# Antibody Fv substitutions against a helicase

Target helicase sequence: MKKKVYRVRTQYIFEGVFEVVAESREDAQQKVIQNCGLVMGGNIHSTLPDEEVNWAFSTHPEVRTGRITIQEEQMK

Starting Fv, numbered sequentially along each chain: VH: EVKLVESGGDLVKPGGSLKLSCAASGFTFEDSEMSWVRQTPDKRLEWVATITMGSGRTYYPDSVKGRFTISRDNAKNTLYLQMSSLKSEDTAMYYCARITAYSKRRRDYWGQGTTVTVSS VL: DIELTQSPSSLTVTAGEKVTMSCKSSQSLFSIFFNVDLLTWYQQKPGQPPKLLIYWASKRASGVPDRFTGSGSGRDFTLTISSVQAEDLAVYYCQNLVDYPWTFGAGTKLELK

Folding the sequences together gives this model.
């Protein structure tokens, strides 16, 4: 029985909420897109004033898998 | 003012069923991850179930998996716990809670609890 | 499952004393992804639900007095009350929030002489 190396496309989806002080729904969305983020190995962060942003996120991501292919490149 | 009010606790016999409710107000319920936590007579705390925001994913410890179902009705701002195949070990005060595992400025909300007693 | 061991199970102290209690975990509570320890401390007074004191091992929740200090990392955590007051009489619980099942320590009961 021969084992193979498989390539599995995988997504980890972290869901949460940013609370932002804004003038409209569109302004709020832009502030999240442009000023907030997540860096792996770091904290969730924002460049908005500290008092104008809060957040809460789930720590257990949904795992989705997609296309699976076999790695058939040489084995040396 | 934030309020979580549990109801539906009762005295039931082993093998019985019970549905707990938790009415929420004062916060955006549908955007909150919600949990049930119980406190047994010996004062130990045990996490029972969590449901993610929206009508999302559910999680349970092995002690209740397959017997308990957490659910939510976001239109009514209400959290539920359907319990079946109840055992004496399920005797506890059941708290409805919003516990945010990861938040910049964390605020938990807890109800006052509802008592479930499973006895012959 | 992550097991949390709290010690001592109870403490009897005089008002004004410094109190230290321990929570030890069977596995690291440090989240590499979020770069924090996901360890929580609760205070519970008789007839009340648990109240959040400390999250991320060392961050005080809103309204918690400065005399409460959380410290430690990884597997070893400490709650310190620098000068115990009468209203601090309670059971203190630690909780793992890094992975399911979310588990609690058995508690440390604080009593006044």
């Amino acid at each position: 029985m021969k084992k193979k190396v498989y390539r599995v496309r995988t997504q980890y989806i972290f869901e949460g909420v940013f609370e932002v002080v804004a003038e409209s729904r569109e302004d709020a969305q832009q502030k999240v897109i442009q000023n907030c983020g997540l860096v792996m190995g770091g904290n969730i962060h924002s460049t908005l004033p500290d008092e104008e942003v809060n957040w809460a996120f789930s720590t257990h991501p949904e795992v989705r898998t997609g296309r699976i292919t076999i790695q058939e490149e040489q084995m040396k | 003012e934030v309020k979580l009010v549990e109801s539906g606790g009762d005295l039931v016999k082993p093998g019985g069923s019970l549905k707990l409710s938790c009415a929420a107000s004062g916060f955006t319920f549908e955007d909150s991850e919600m949990s049930w936590v119980r406190q047994t007579p010996d004062k130990r705390l045990e996490w029972v179930a969590t449901i993610t925001m929206g009508s999302g994913r559910t999680y349970y410890p092995d002690s209740v998996k397959g017997r308990f179902t957490i659910s939510r009705d976001n239109a009514k701002n209400t959290l539920y716990l359907q319990m079946s195949s109840l055992k004496s070990e399920d005797t506890a005060m059941y708290y409805c809670a919003r516990i945010t595992a990861y938040s910049k400025r964390r605020r938990d909300y807890w109800g006052q609890g509802t008592t479930v007693t499973v006895s012959s | 499952d992550i097991e949390l061991t709290q010690s001592p199970s109870s403490l009897t102290v005089t008002a004004g004393e410094k109190v230290t209690m321990s929570c030890k975990s069977s596995q690291s509570l440090f989240s590499i992804f979020f770069n924090v320890d996901l360890l929580t401390w609760y205070q519970q007074k008789p007839g009340q639900p648990p109240k959040l004191l400390i999250y991320w091992a060392s961050k005080r929740a809103s309204g918690v007095p400065d005399r409460f200090t959380g410290s430690g990392s990884g597997r070893d955590f400490t709650l310190t009350i620098s000068s115990v007051q009468a209203e601090d009489l309670a059971v203190y619980y630690c909780q793992n929030l890094v992975d399911y099942p979310w588990t609690f320590g058995a508690g440390t009961k604080l009593e006044l002489k």

All structures and outcomes here are computed predictions, not laboratory measurements.

## Heavy A101I and light D99S

Heavy A101 in CDR-H3 grazes target T59, and light D99 in CDR-L3 hydrogen-bonds to target H60. The mutant is predicted to bind more weakly than the start, which remains the running best. Its pose is too uncertain to read, though crowding by isoleucine or a lost hydrogen bond could be responsible.

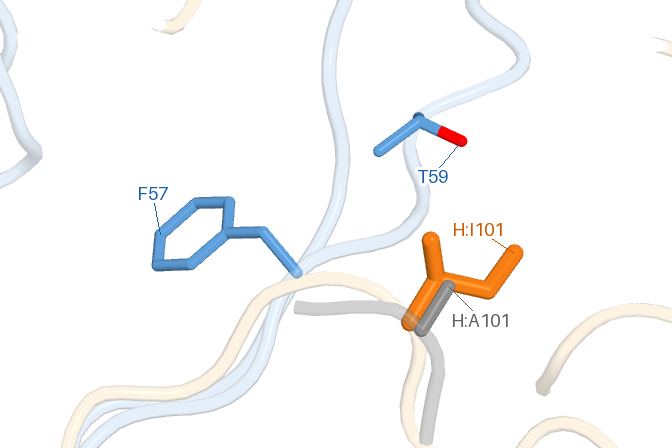
Heavy A101I near target F57 and T59, with the old side chain gray, the new one orange and target residues blue. Each close-up shows one of several predicted models, with close polar atoms joined by dashes; some don't hold up in repeat predictions, and the text doesn't count them.

## Light L38I and Y100P

Light L38 in CDR-L1 brushes target T59, while light Y100 in CDR-L3 rests against target H60. Predicted binding is about unchanged, and neither substitution is kept. Isoleucine and proline pack against the same partners, suggesting some tolerance for different nonpolar shapes.

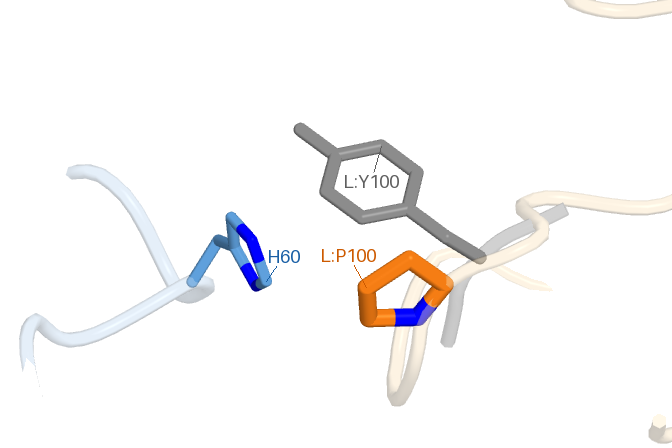
Light Y100P beside target H60.

## Heavy Y102Q and R105E

In CDR-H3, heavy Y102 hydrogen-bonds to target N43, I44 and F57. Heavy R105 forms a salt bridge with target D50 and contacts V53 and N54. The pair is predicted to improve binding and becomes the running best.

Backbone hydrogen bonds to target F57 and N54 survive, but several side-chain contacts vanish, and glutamate sits near the like-charged D50. These contacts do not explain the gain.

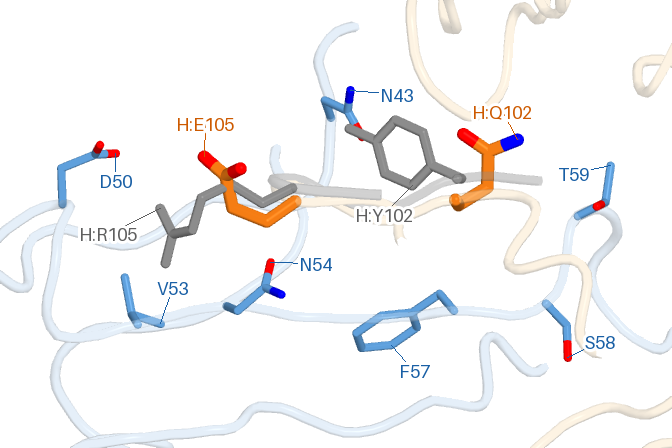
Heavy Y102Q and R105E with target N43, D50, N54 and F57.

## Heavy T100E and light F33Y

Heavy T100 in CDR-H3 lies against target A56, and light F33 in CDR-L1 against target F14 and P61. This mutant comes out ahead in the prediction, so both substitutions carry forward.

Glutamate keeps the A56 contact, while tyrosine also reaches target Y12 and H60. Heavy E33 gains a hydrogen bond to target S58, and heavy R107 a salt bridge with target E19. Wider aromatic packing and these polar links may both contribute.

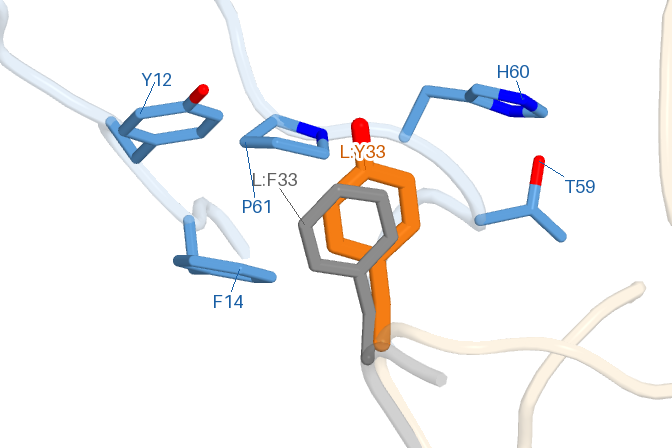
Light F33Y among target Y12, F14, H60 and P61.

## Heavy R57D and light F34W

Heavy R57 in CDR-H2 touches target E62. Light F34 in CDR-L1 packs against target F14, L38, I44 and T59. The mutant is predicted to bind far more weakly and is dropped. Aspartate probably repels E62, and the bulkier tryptophan loses target L38 despite reaching F57 and hydrogen-bonding to the T59 backbone.

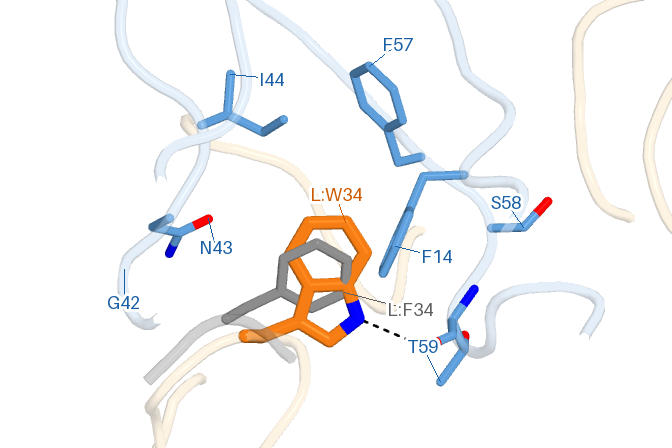
Light F34W near target F14, I44, F57 and T59.

## Heavy E105L and light L38F

Heavy E105 contacts target N54, partly through a backbone hydrogen bond, and light L38 packs against target T59. The prediction barely moves, so the running best stands. All these contacts persist, suggesting that heavy position 105 relies more on its backbone than on its charge.

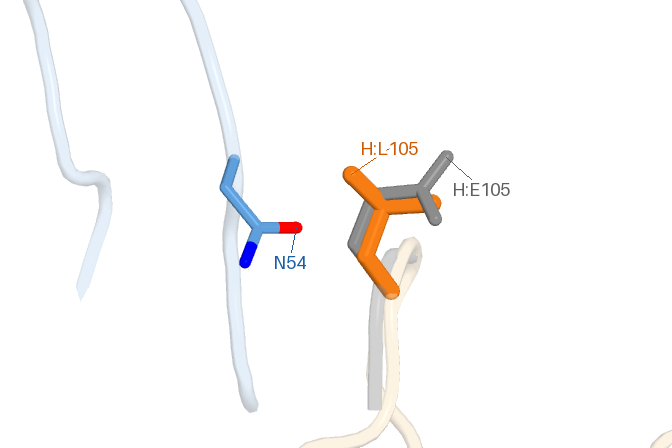
Heavy E105L beside target N54.

## Heavy F29I and light F30L

Neither heavy F29 in CDR-H1 nor light F30 in CDR-L1 touches the target consistently. The mutant is predicted to bind more tightly and takes over as the running best.

The smaller replacements also lack steady contact. However, heavy S55 gains hydrogen bonds to target E15, and heavy M53 trades target E15 and V17 for F57. The effect is probably indirect, through loop positioning.

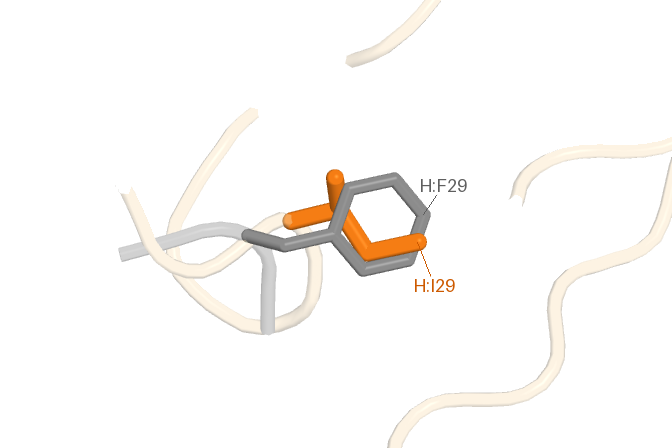
Heavy F29I, with no target residue close enough to draw.

## Heavy E100T and Q102Y

Both substitutions restore starting residues. Heavy E100 just reaches target A56, while heavy Q102 now hydrogen-bonds to target N43 and F57 and packs against W55, F57 and T59. The reversion falls far behind in the prediction and is discarded.

Threonine still grazes A56 and tyrosine adds target I44, but the hydrogen bonds from heavy E33 to target S58 and light N35 to target G41 disappear. The ring may displace neighboring loops.

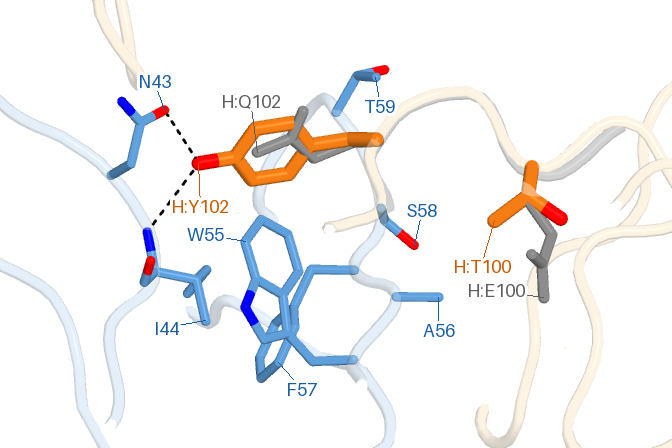
Heavy Q102Y and E100T with target N43, I44, A56 and F57.

## Light L97I and Y100F

In CDR-L3, light L97 skims target T59 and light Y100 packs against target H60. The pair is predicted to impair binding and is not kept. Isoleucine still skims T59, but phenylalanine loosens against H60 and heavy E33 loses target S58. Since proline is tolerated at light position 100 earlier, the missing hydroxyl is an incomplete explanation.

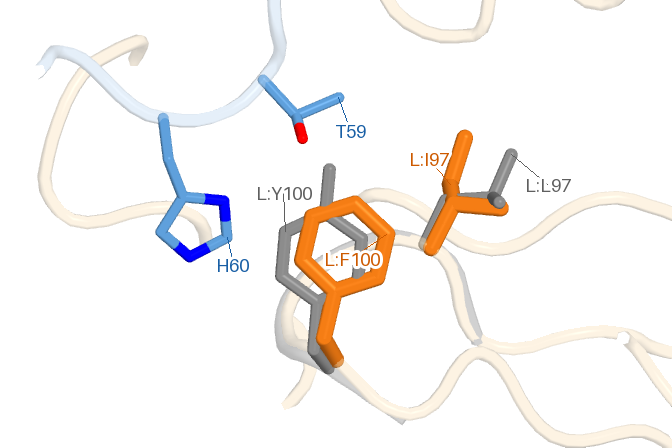
Light Y100F and L97I near target T59 and H60.

## Heavy K104L and light F34G

Heavy K104 in CDR-H3 forms a salt bridge with target D50 and hydrogen-bonds to the backbone of D50, V53 and W55. Light F34 covers the patch around target F14. Predicted binding is much weaker, and the mutant is set aside. No reliable pose emerges, plausibly because a charged anchor and a hydrophobic anchor go together.

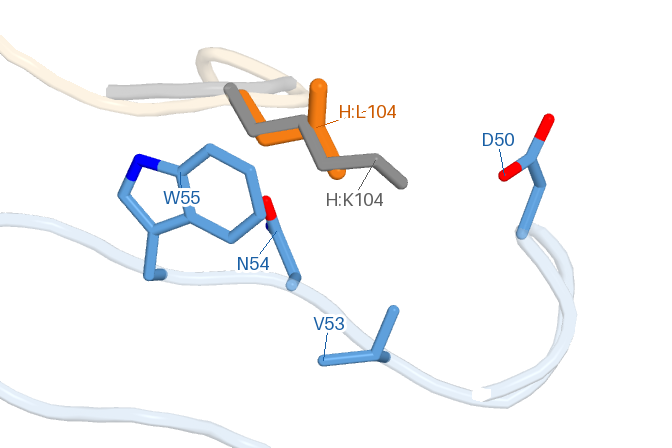
Heavy K104L with target D50, V53, N54 and W55.

## Heavy E100K and light W102I

Heavy E100 lightly touches target A56, as light W102 in CDR-L3 does target T59. The mutant comes out far behind in the prediction and is dropped. Lysine hydrogen-bonds to T59, isoleucine makes no steady contact, and CDR-H2 loses its hydrogen bonds to target E15 and H60. Reversing the charge or removing the large ring may shift the pose.

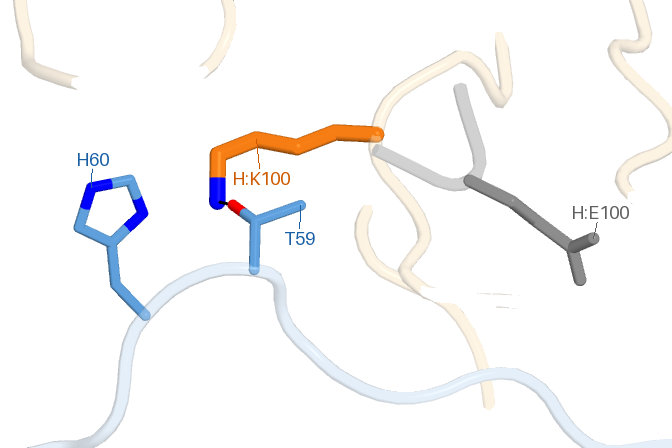
Heavy E100K near target T59 and H60, with the old binder laid onto the new pose.

## Heavy E100F and Q102L

Heavy E100 borders target A56, and heavy Q102 hydrogen-bonds to target N43 and F57. This hydrophobic pair is predicted to impair binding severely, leaving the running best unchanged. Phenylalanine packs against A56 and leucine keeps F57, but leucine's side chain cannot hydrogen-bond to N43. Links to target E19 and G41 also go, so lost polar contacts likely outweigh the new packing.

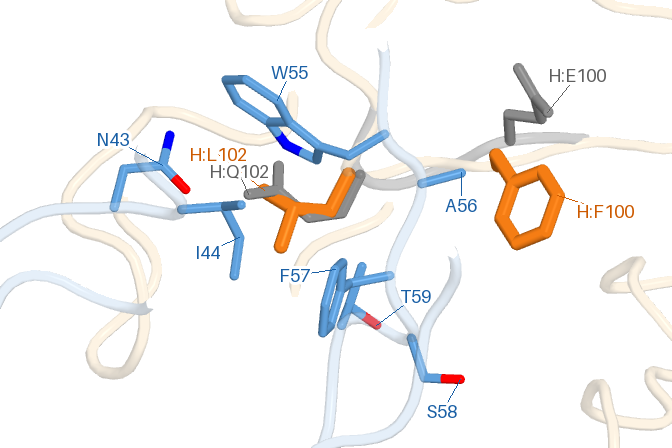
Heavy Q102L and E100F with target N43, A56 and F57.

## Heavy Q102Y and light Y33H

Heavy Q102 sits among target N43, W55, F57 and T59, while light Y33 spans target Y12, F14, H60 and P61. The mutant is predicted to bind much more weakly and is not retained. The smaller histidine holds only F14 and P61. Tyrosine again reaches target I44 as light N35 loses target G41, hinting at a poor fit for this ring.

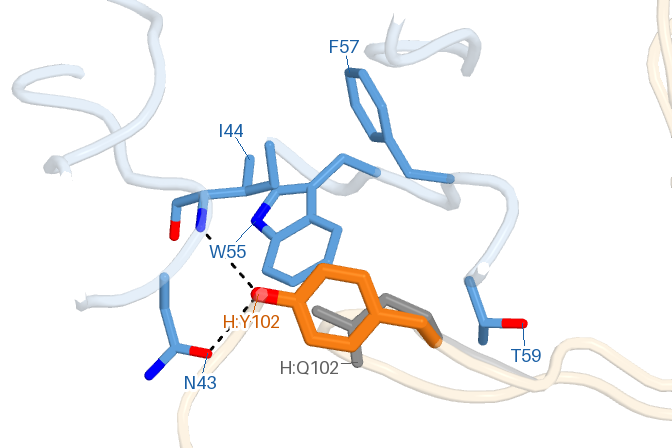
Heavy Q102Y among target N43, I44, W55 and F57.

## Heavy E33R and R57S

Heavy E33 in CDR-H1 hydrogen-bonds to target S58. Heavy R57 touches target E62 and hydrogen-bonds to the target H60 backbone. The mutant comes out behind in the prediction and is discarded. The new arginine keeps S58, but serine seems too short to reach the target, and heavy S55 loses target E15, suggesting a looser CDR-H2.

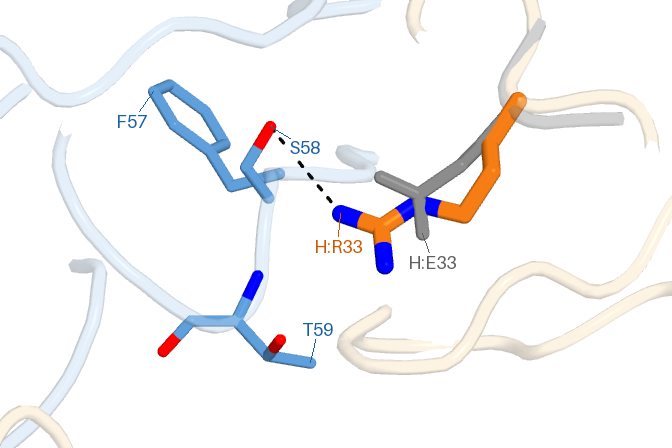
Heavy E33R near target F57, S58 and T59.

## Heavy K104P and light F34Q

Heavy K104 binds target D50, V53 and W55 in the model, and light F34 packs against target F14, L38, I44 and T59. The pair is predicted to impair binding greatly and is dropped. Proline, lacking both charge and a backbone NH, retains only packing with W55. Glutamine merely brushes target N43, I44 and W55, so both anchors appear compromised.

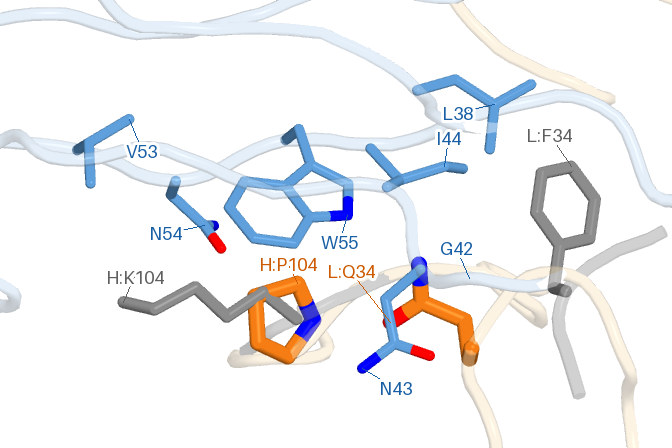
Light F34Q and heavy K104P with target N43, I44, V53 and W55.

## Heavy S55D and light V98K

Heavy S55 in CDR-H2 hydrogen-bonds to target E15, and the backbone of light V98 in CDR-L3 to target H60. Weaker binding is predicted, so the running best stays. Lysine preserves its backbone bond, but aspartate loses the hydrogen bonds and lies near target E15 and E62, making repulsion a likely cause.

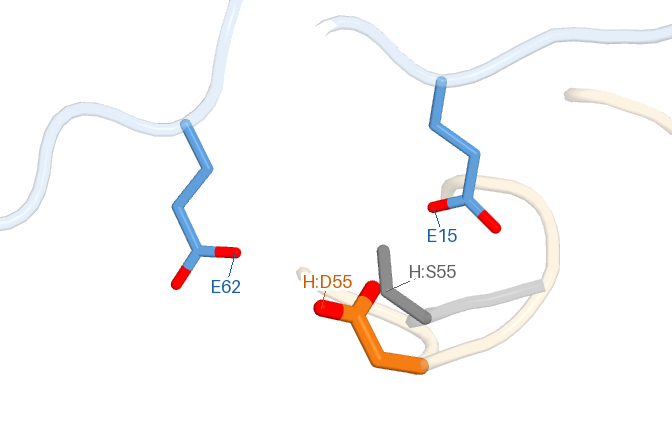
Heavy S55D near target E15 and E62.

## Light Y33W and F34N

Light Y33 and F34 both touch target F14, with the first extending to target Y12, H60 and P61 and the second to target L38, I44 and T59. The mutant is predicted to bind more weakly and is not kept.

Tryptophan exchanges H60 for target V63. Asparagine abandons the hydrophobic patch and hydrogen-bonds to target N43, while heavy Q102 loses its own bond there. That polar contact probably cannot replace the ring's packing.

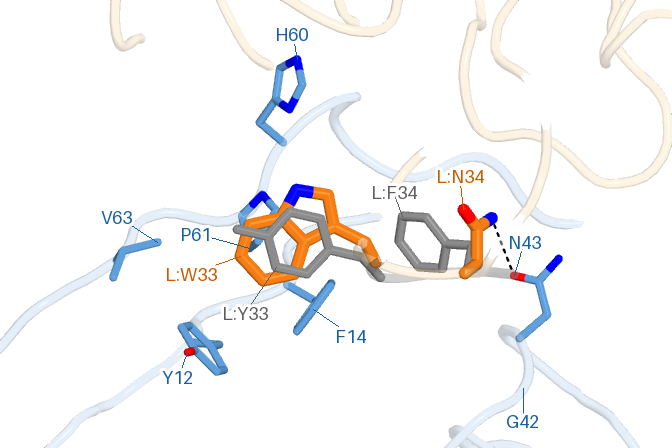
Light Y33W and F34N with target Y12, F14, N43 and P61.

## Final design and target preferences

The overall best carries heavy F29I, T100E, Y102Q and R105E with light F30L and F33Y. It is predicted to bind far more tightly than the start, with moderate confidence in the modelled interface.

Final sequence: VH: EVKLVESGGDLVKPGGSLKLSCAASGFTIEDSEMSWVRQTPDKRLEWVATITMGSGRTYYPDSVKGRFTISRDNAKNTLYLQMSSLKSEDTAMYYCARIEAQSKERRDYWGQGTTVTVSS VL: DIELTQSPSSLTVTAGEKVTMSCKSSQSLLSIYFNVDLLTWYQQKPGQPPKLLIYWASKRASGVPDRFTGSGSGRDFTLTISSVQAEDLAVYYCQNLVDYPWTFGAGTKLELK

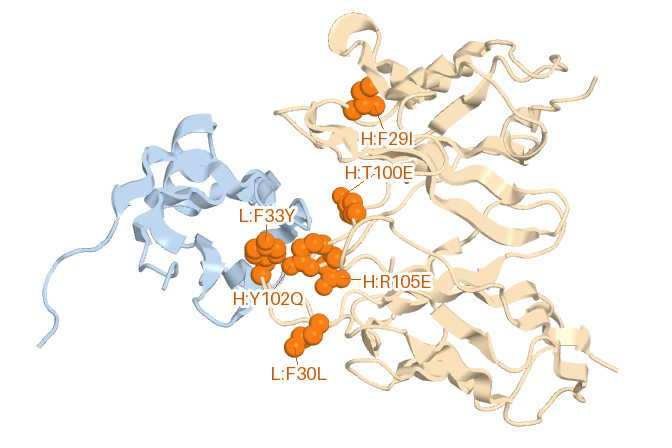
The final complex, with the target pale blue, the binder pale orange and side chains that differ from the start as orange spheres.

Because substitutions come in pairs, individual preferences are inferences. The predictions favor a CDR-H3 that hydrogen-bonds along target N54, W55 and F57, with lysine at heavy 104 facing target D50, glutamine at heavy 102 reaching target N43, and glutamate at heavy 100. Heavy 105 accepts glutamate or leucine.

Around target F14, they favor tyrosine at light 33 and phenylalanine at light 34. Near target E15 and E62, they favor serine at heavy 55 and arginine at heavy 57. Smaller aliphatic residues at heavy 29 and light 30 may help indirectly.

The changes to avoid, by these predictions, are aspartates facing target E15 or E62, tyrosine or leucine at heavy 102, loss of heavy K104, and tiny, polar or bulkier replacements for light F34.